Student: The target is the HK97 gp10 family phage protein from Hymenobacter: MDRLEELSRGFARLHRVLKAQVEETVRENTAFLEDANTEQLSQGKDSAGQDITPEYADLTIALKQVKGQPTDRVTLRDSGDFYTSIVTKLGGNQFELVATDPKAPELLEKYGDEVLGLSEQALDEFRQDYVKDDLRQAARKTLGL

The starting antibody Fv is: VH: QVQLVQSGGGVVQPGRSLKLSCLASGYTFTKHNMNWVKQRPGRGLEWIGRIDPRTGDTHYNQDFKDRFTISRDKSKNTLYLQMNSLRPEDTAVYYCARLGGVLSNDWGQGTLVTVSS VL: DIQMTQSPSTLSASVGDRVTITCKASENIDNWFSWYQQKPGKAPKLLIYGADILQTGVPSRFSGSGSGTDFTLTISSLQPDDFATYYCGQSDKTPRTFGQGTKVEVK

The predicted pose of the binder on its target:
């Protein structure tokens, strides 16, 4: 098989290979994605980069001060059960961050669905540090370069 | 070029412990899960578990969870398998591997462990 | 745990034969399924991932098909290099599991 025929065959299947590589990169790095979501929450931010609202009530602030927890922002952290319940779910051609804590429906209703998911900054970091390099290497391997 | 170079095997008596090593090169060690796979002579493949090298988080096949521990040293790009309370049925070749599809399927050369009385 | 059952366990074939190996998963695993080849004294080699995508460098006489629970590896015209043991494996759920293997040997 000459070099041009090898390249032609590589291009013919490249789309399927790259899609599979993105899925693999996500499956291999769910800890990064989940950590990025909980880091946003610890800073009181949702996936849109906005402060999580509504603000804590005065009693809640007092309780958090006794526990040494942040009082100047909503973090959705009490025992940490909500944070540890955040998992990555692969579906179709995308991923989703979901919470498995039984209280999650109530928390999402109160604070909004955007508390789950990654900010554009976190998504850009994932794309640059994980996805871009993997796709470049997958393309090179597929094309025999 | 990705390489997984294994060491640490040998012949041991039942009840003893052994620690296997797997040195990785040619890729960013912290960005890809690492796995251990067992193959007894003339038998199929049995997944032991995996580790996320960035966080150290592990997941185990239940059959191995109590006696085997996976760890790594990020500064040395090295994966480990600690095997305790070894039994004759642990006699096998042990592989370290990346078990992905497109890019990330690489196997070490295998390390023979022989447990005999 | 997801059980992976291969058929047949052993297959005798001649060069040029069409060889078919099947693997059945005990649960739906979509396409999180792979085929491996292993020769004596060597580590397994990935042939096919995503049920039907050929790994780079694998000859085009190998092909995979299936999704869900039923999967097939086909070698369209067996070559001398293809006498080996073949394993299927799933990566949909933890623990990862493999089939028991199919040995393809000279008739």
């Amino acid at each position: 098989m000459d070099r041009l025929e090898e390249l032609s065959r590589g291009f013919a299947r490249l789309h399927r290979v790259l899609k599979a590589q993105v899925e693999e990169t996500v499956r291999e790095n769910t800890a990064f994605l989940e950590d990025a979501n909980t880091e946003q929450l610890s800073q009181g931010k949702d996936s849109a980069g906005q402060d999580i609202t509504p603000e804590y009530a005065d009693l809640t602030i007092a309780l958090k001060q006794v526990k040494g927890q942040p009082t100047d922002r909503v973090t959705l952290r009490d025992s940490g059960d909500f944070y540890t319940s955040i998992v990555t779910k692969l579906g179709g051609n995308q991923f989703e961050l979901v919470a498995t804590d039984p209280k999650a429906p109530e928390l999402l209703e109160k604070y909004g669905d955007e508390v789950l998911g990654l900010s554009e900054q976190a998504l850009d970091e994932f794309r640059q540090d994980y996805v871009k390099d993997d796709l470049r290497q997958a393309a090179r391997k597929t094309l025999g370069l | 070029q990705v390489q997984l170079v294994q060491s640490g095997g040998g012949v041991v008596q039942p009840g003893r412990s052994l620690k296997l090593s797997c040195l990785a090169s040619g890729y960013t060690f912290t960005k890809h899960n690492m796995n251990w796979v067992k193959q007894r002579p003339g038998r199929g493949l049995e997944w032991i578990g995996r580790i996320d090298p960035r966080t150290g988080d592990t997941h185990y096949n239940q059959d191995f969870k109590d006696r085997f521990t996976i760890s790594r040293d990020k500064s040395k790009n090295t994966l480990y398998l600690q095997m305790n309370s070894l039994r004759p049925e642990d006699t096998a070749v042990y592989y370290c591997a990346r078990l992905g599809g497109v890019l990330s399927n690489d196997w070490g050369q295998g390390t023979l462990v022989t447990v005999s009385s | 745990d997801i059980q992976m059952t291969q058929s047949p366990s052993t297959l005798s074939a001649s060069v040029g034969d069409r060889v078919t190996i099947t693997c059945k998963a005990s649960e739906n695993i979509d396409n999180w399924f792979s085929w491996y080849q292993q020769k004596p004294g060597k580590a397994p080699k990935l042939l096919i991932y995503g049920a039907d995508i050929l790994q780079t460098g694998v000859p085009s006489r190998f092909s995979g098909s299936g999704s869900g629970t039923d999967f097939t590896l086909t070698i369209s015209s067996l070559q001398p290099d293809d006498f080996a043991t073949y394993y299927c494996g799933q990566s949909d759920k933890t623990p990862r599991t493999f089939g028991q293997g199919t040995k393809v040997e000279v008739k």

Tutor: Every structure and binding outcome here is a prediction, with no affinity measurement behind it.

Student: Numbering each chain sequentially, round 1 swaps L to T at VH position 103, D to F at VL 52 and S to L at VL 91. What happens?

Tutor: Computed binding goes down. Originally, VH L103 rests against the target's Q21, D134, Q137 and A138, VL D52 forms a salt bridge with target R16, and the VL S91 backbone hydrogen-bonds to target R27. The variant cannot be placed reliably, so its contacts are unknown.

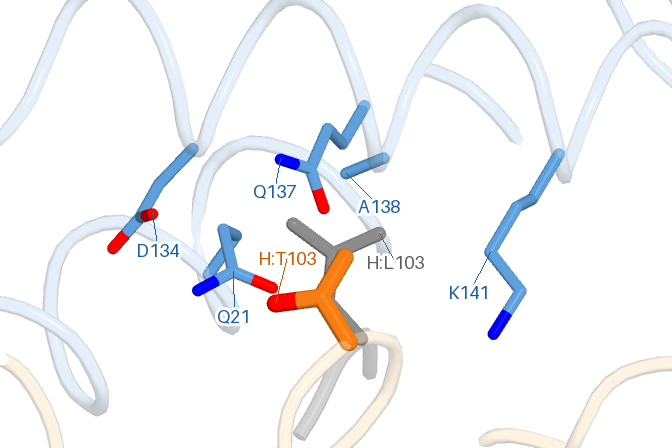
VH L103T near Q21, D134 and Q137, with the old side chain gray, the new one orange and target residues blue. These views use one predicted model apiece and draw its polar contacts as dashes; a bond that most other predictions lack is treated as absent in the text.

Student: Round 2 changes VH: K to F at 31, N to K at 33 and R to M at 54?

Tutor: The predicted effect is strongly negative. VH K31 had touched target D129 and Y130, VH N33 target E28, and VH R54 target F32 and D35. No dependable pose emerges, but removing two positive charges from this acidic surface may contribute.

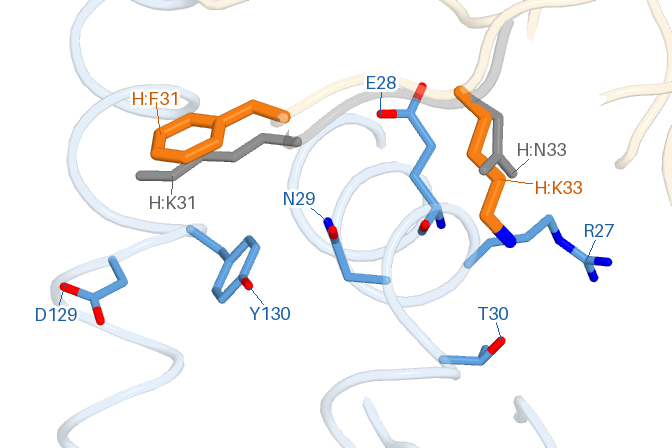
VH K31F and N33K near target E28, D129 and Y130.

Student: What about round 3, H to Y at VH 32 and L to S at VH 103?

Tutor: That is expected to hurt. VH Y32 hydrogen-bonds to target D134, which histidine only grazed, and VH N33 gains a bond to target E28. But VH S103 trades leucine's broad packing for a hydrogen bond to target Q21, probably a poor exchange.

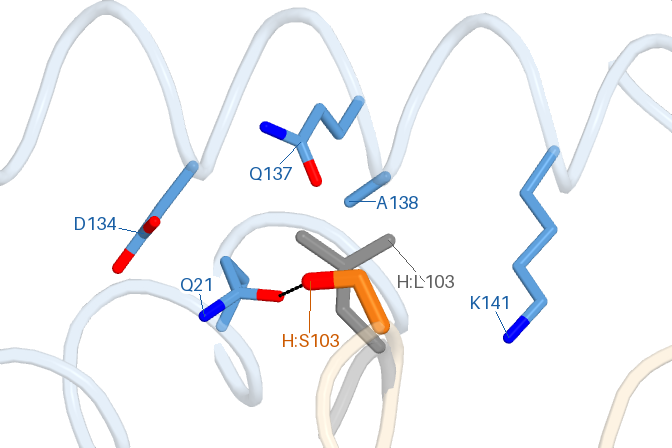
VH L103S near target Q21, D134, Q137 and A138.

Student: Round 4 has H to R at VH 32, G to N at VH 100 and I to V at VL 53.

Tutor: It is predicted to bind more weakly. The original VH residues only skim the target, while VL I53 leans on target R16. The new pose is too uncertain to show which swap matters.

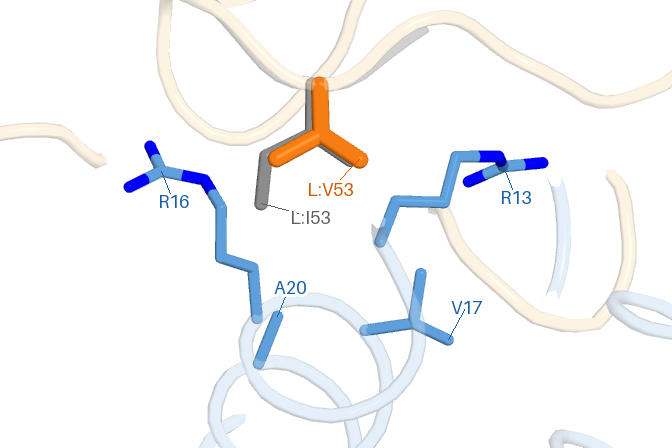
VL I53V near target R13, R16 and V17.

Student: And round 5, V to E at VH position 102?

Tutor: Computed binding goes up, making this the running best. Valine lay against target A138. Glutamate keeps the backbone hydrogen bond to target K141, packs against that residue and V17, and forms a salt bridge with target R13. An acid plausibly suits this basic patch.

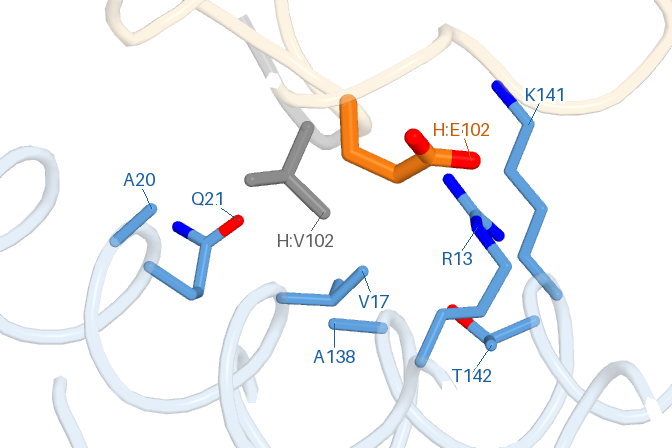
VH V102E near target R13, V17 and K141.

Student: Round 6 tries R to N at VH 54, G to S at VH 101 and I to L at VL 53.

Tutor: The predicted effect is negative. VH N54 loses arginine's hold on target F32 and D35, and the bridge from VH E102 to target R13 disappears too. The other two positions keep similar contacts, so the lost charge pairs are the likelier cause.

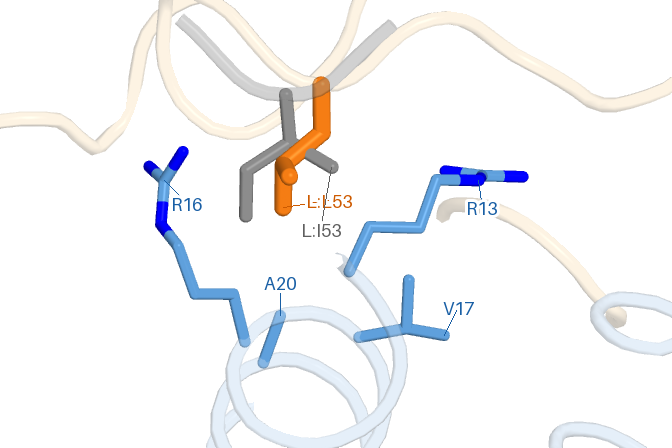
VL I53L near target R13, R16 and V17.

Student: How does round 7 fare, with K to R at VH 31 and E to P at VH 102?

Tutor: It is predicted to destabilize the complex greatly. In the running best, VH K31 also pairs with target D133, and VH E102 with target R13. Proline cannot form a salt bridge, but without a trustworthy pose neither swap can be singled out.

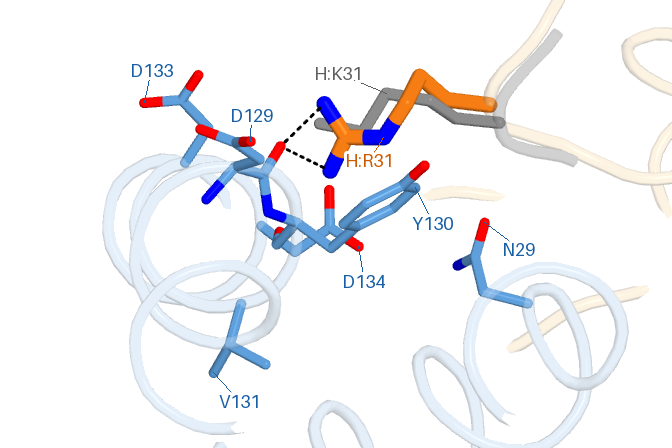
VH K31R near target D129, Y130, D133 and D134.

Student: Round 8 is K to N at VH 31 alone.

Tutor: Computed binding falls sharply. Lysine bonded to the target's D129 backbone, lay against Y130 and paired with D133. The variant has no reliable placement; short, neutral asparagine presumably lacks the reach and charge this acidic patch favors.

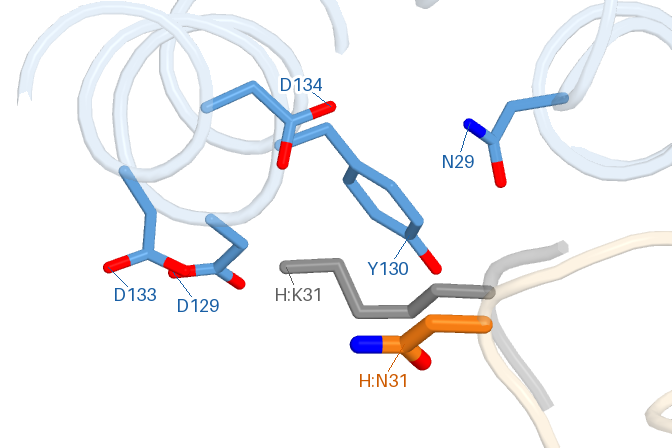
VH K31N laid onto the earlier design's pose, near target D129, Y130 and D133.

Student: In round 9, E returns to V at VH 102, with Y to L at VL 49?

Tutor: The pair is expected to hurt. Valine keeps contact with target V17 but loses the links to R13 and K141, consistent with round 5. VL 49, in the framework, only brushes the target with either side chain.

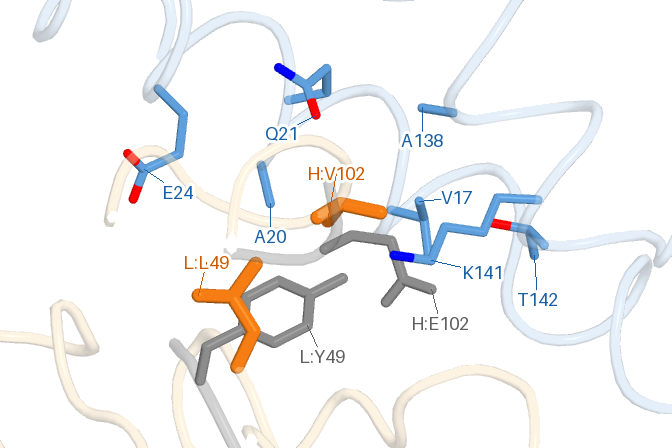
VH E102V and VL Y49L near target V17, A20, E24 and K141.

Student: Round 10 combines K to R at VH 31, H to Y at VH 32 and G to A at VH 101.

Tutor: This is predicted to bind more tightly and becomes the running best. VH R31 stays against target Y130, giving up lysine's links to D129 and D133 for a salt bridge with D134. VH Y32 hydrogen-bonds to that same aspartate, while VH A101, like glycine, only grazes target E24. Converging on target D134 may explain the gain, though no swap is isolated.

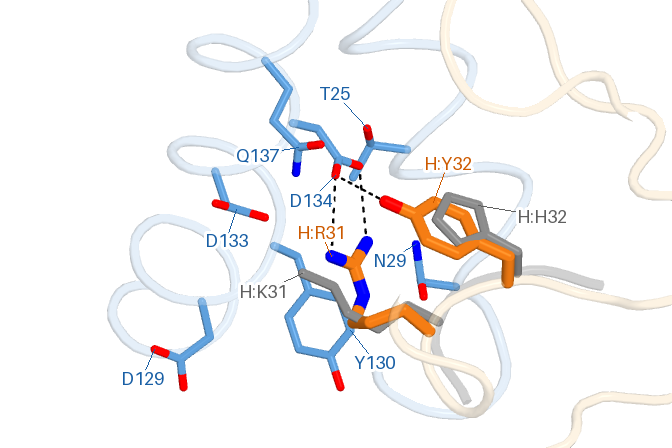
VH K31R and H32Y near target Y130, D133 and D134.

Student: What does round 11 do, G to H at VH 100?

Tutor: Computed binding is about unchanged, so the running best stands. Glycine hardly reached target E24. Histidine packs against the target's E24 and E28 and hydrogen-bonds to Q21 and D134. VH Y32 and VH R54 also gain bonds, to target Q137 and Y130 respectively. These contacts don't explain the flat result.

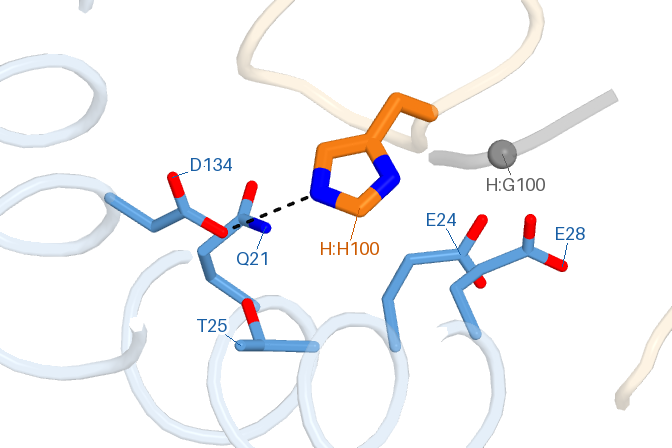
VH G100H near target Q21, E24, E28 and D134.

Student: Round 12 swaps W to Y at VL 32 and I to Q at VL 53.

Tutor: The predicted effect is heavily negative. Tryptophan covered target E23 and R27, and isoleucine lay along target R16. A smaller ring and a polar amide may cover those long side chains less well, but the new pose is unresolved.

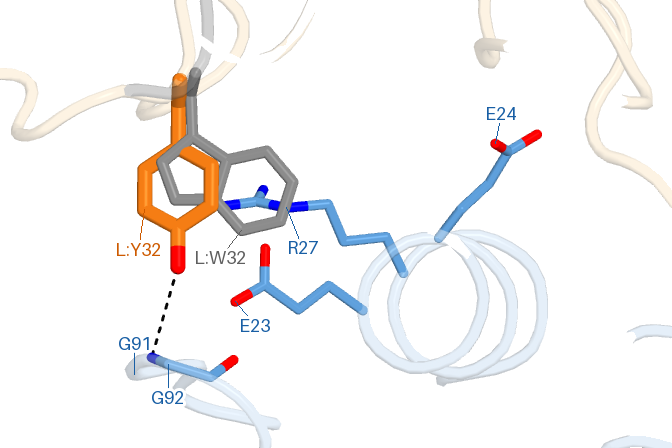
VL W32Y near target E23, E24 and R27.

Student: And round 13, L to Y at VH 103, L to Y at VL 54 and T to A at VL 56?

Tutor: The predicted effect is roughly neutral, and nothing is carried forward. VH Y103 retains leucine's packing, reaches target K141 and hydrogen-bonds to target D134. VL Y54 adds packing against target R13, while VL A56 loses threonine's hydrogen bond to it. Gains and losses may cancel.

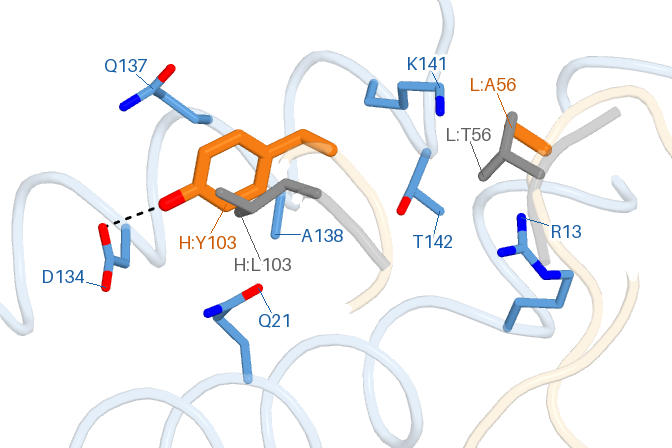
VH L103Y and VL T56A near target R13, D134 and K141.

Student: Round 14 is L to G at VH 103.

Tutor: That is predicted to bind far more weakly, with no credible pose. Glycine leaves no side chain to fill the space among target Q21, D134, Q137 and A138. Bulk appears to matter: designs with threonine or serine here also lost ground, whereas the one with tyrosine held level.

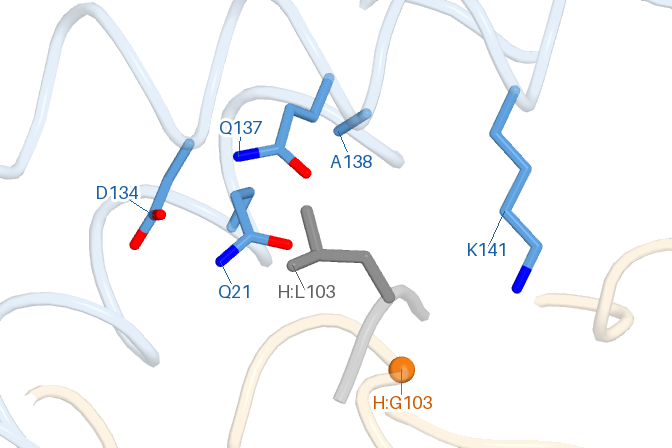
VH L103G laid onto the earlier design's pose, near target Q21, D134, Q137 and A138.

Student: Round 15 pairs G to H at VH 100 with E to P at VH 102.

Tutor: Together they are predicted to stabilize the complex, giving a new running best. VH H100 makes its round 11 contacts. VH P102 gives up the bridge to target R13, but packs against the target's V17, A20 and Q21 and keeps the backbone bond to K141. VH L103 leaves target A138 and gains a backbone bond to target Q21, while VH Y32 bonds to target Q137. Proline may stiffen the loop in a shape that suits histidine. Histidine alone was neutral and proline was part of round 7's loss, so context seems decisive.

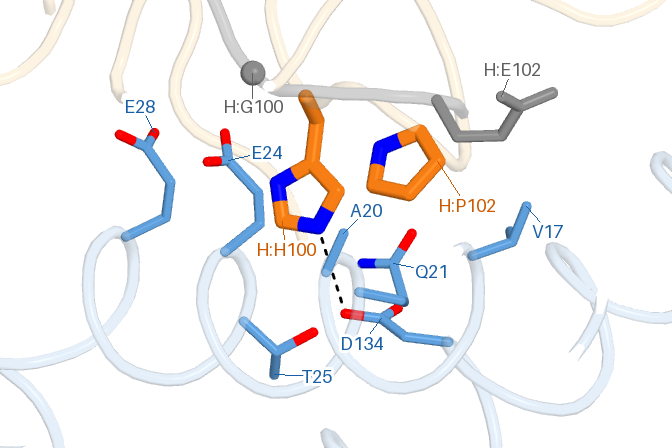
VH E102P and G100H near target V17, A20, Q21, E24 and D134.

Student: Round 16 has T to S at VH 30, D to F at VL 52 and K to R at VL 93.

Tutor: Computed binding goes down. VL F52 merely brushes target R16, where aspartate formed a salt bridge, and that is the likeliest cause. VH 30 has no lasting contact either way, and VL 93 loses only a faint touch on target R27.

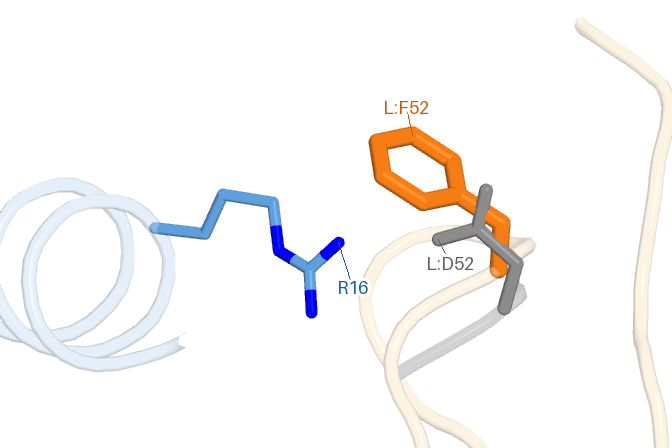
VL D52F near target R16.

Student: Which design is best overall?

Tutor: The one from round 15, carrying VH R31, Y32, H100, A101 and P102 with VL unchanged. It is predicted to bind far more tightly than the start, with moderate confidence in its interface: VH: QVQLVQSGGGVVQPGRSLKLSCLASGYTFTRYNMNWVKQRPGRGLEWIGRIDPRTGDTHYNQDFKDRFTISRDKSKNTLYLQMNSLRPEDTAVYYCARLHAPLSNDWGQGTLVTVSS VL: DIQMTQSPSTLSASVGDRVTITCKASENIDNWFSWYQQKPGKAPKLLIYGADILQTGVPSRFSGSGSGTDFTLTISSLQPDDFATYYCGQSDKTPRTFGQGTKVEVK

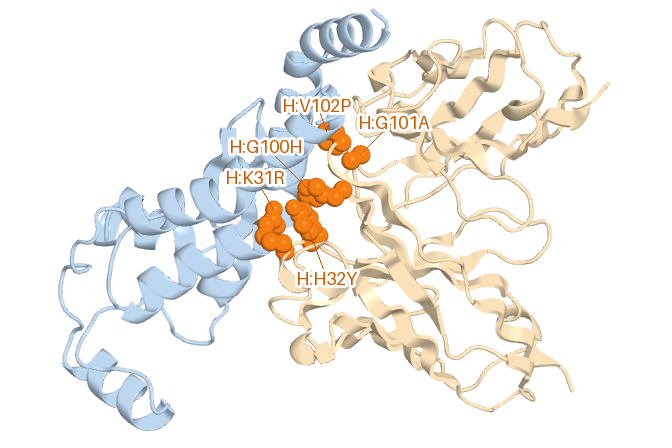
The final complex, target pale blue and binder pale orange, with side chains that differ from the start as orange spheres.

Student: So what does this target want from a binder?

Tutor: The predictions favor matching the charges along its helices. On the acidic side, that means long, positive residues at VH 31, by target Y130 and D134, and at VH 54, by target D35. Hydrogen-bonding groups complete that side: tyrosine at VH 32 for target D134 and Q137, and asparagine at VH 33 for target E28.

In the central loop, they favor a bulky side chain at VH 103, and histidine at VH 100 together with proline at VH 102, against target V17, A20 and Q21. With glycine at VH 100, glutamate reaching target R13 is the favored choice at VH 102.

In VL, the best design keeps acidic D52 and nonpolar I53 at target R16, and the broad W32 ring over target E23 and R27, though none was varied alone. The predictions argue against shrinking VH 103, putting a short neutral residue at VH 31, or giving up salt bridges without compensating packing.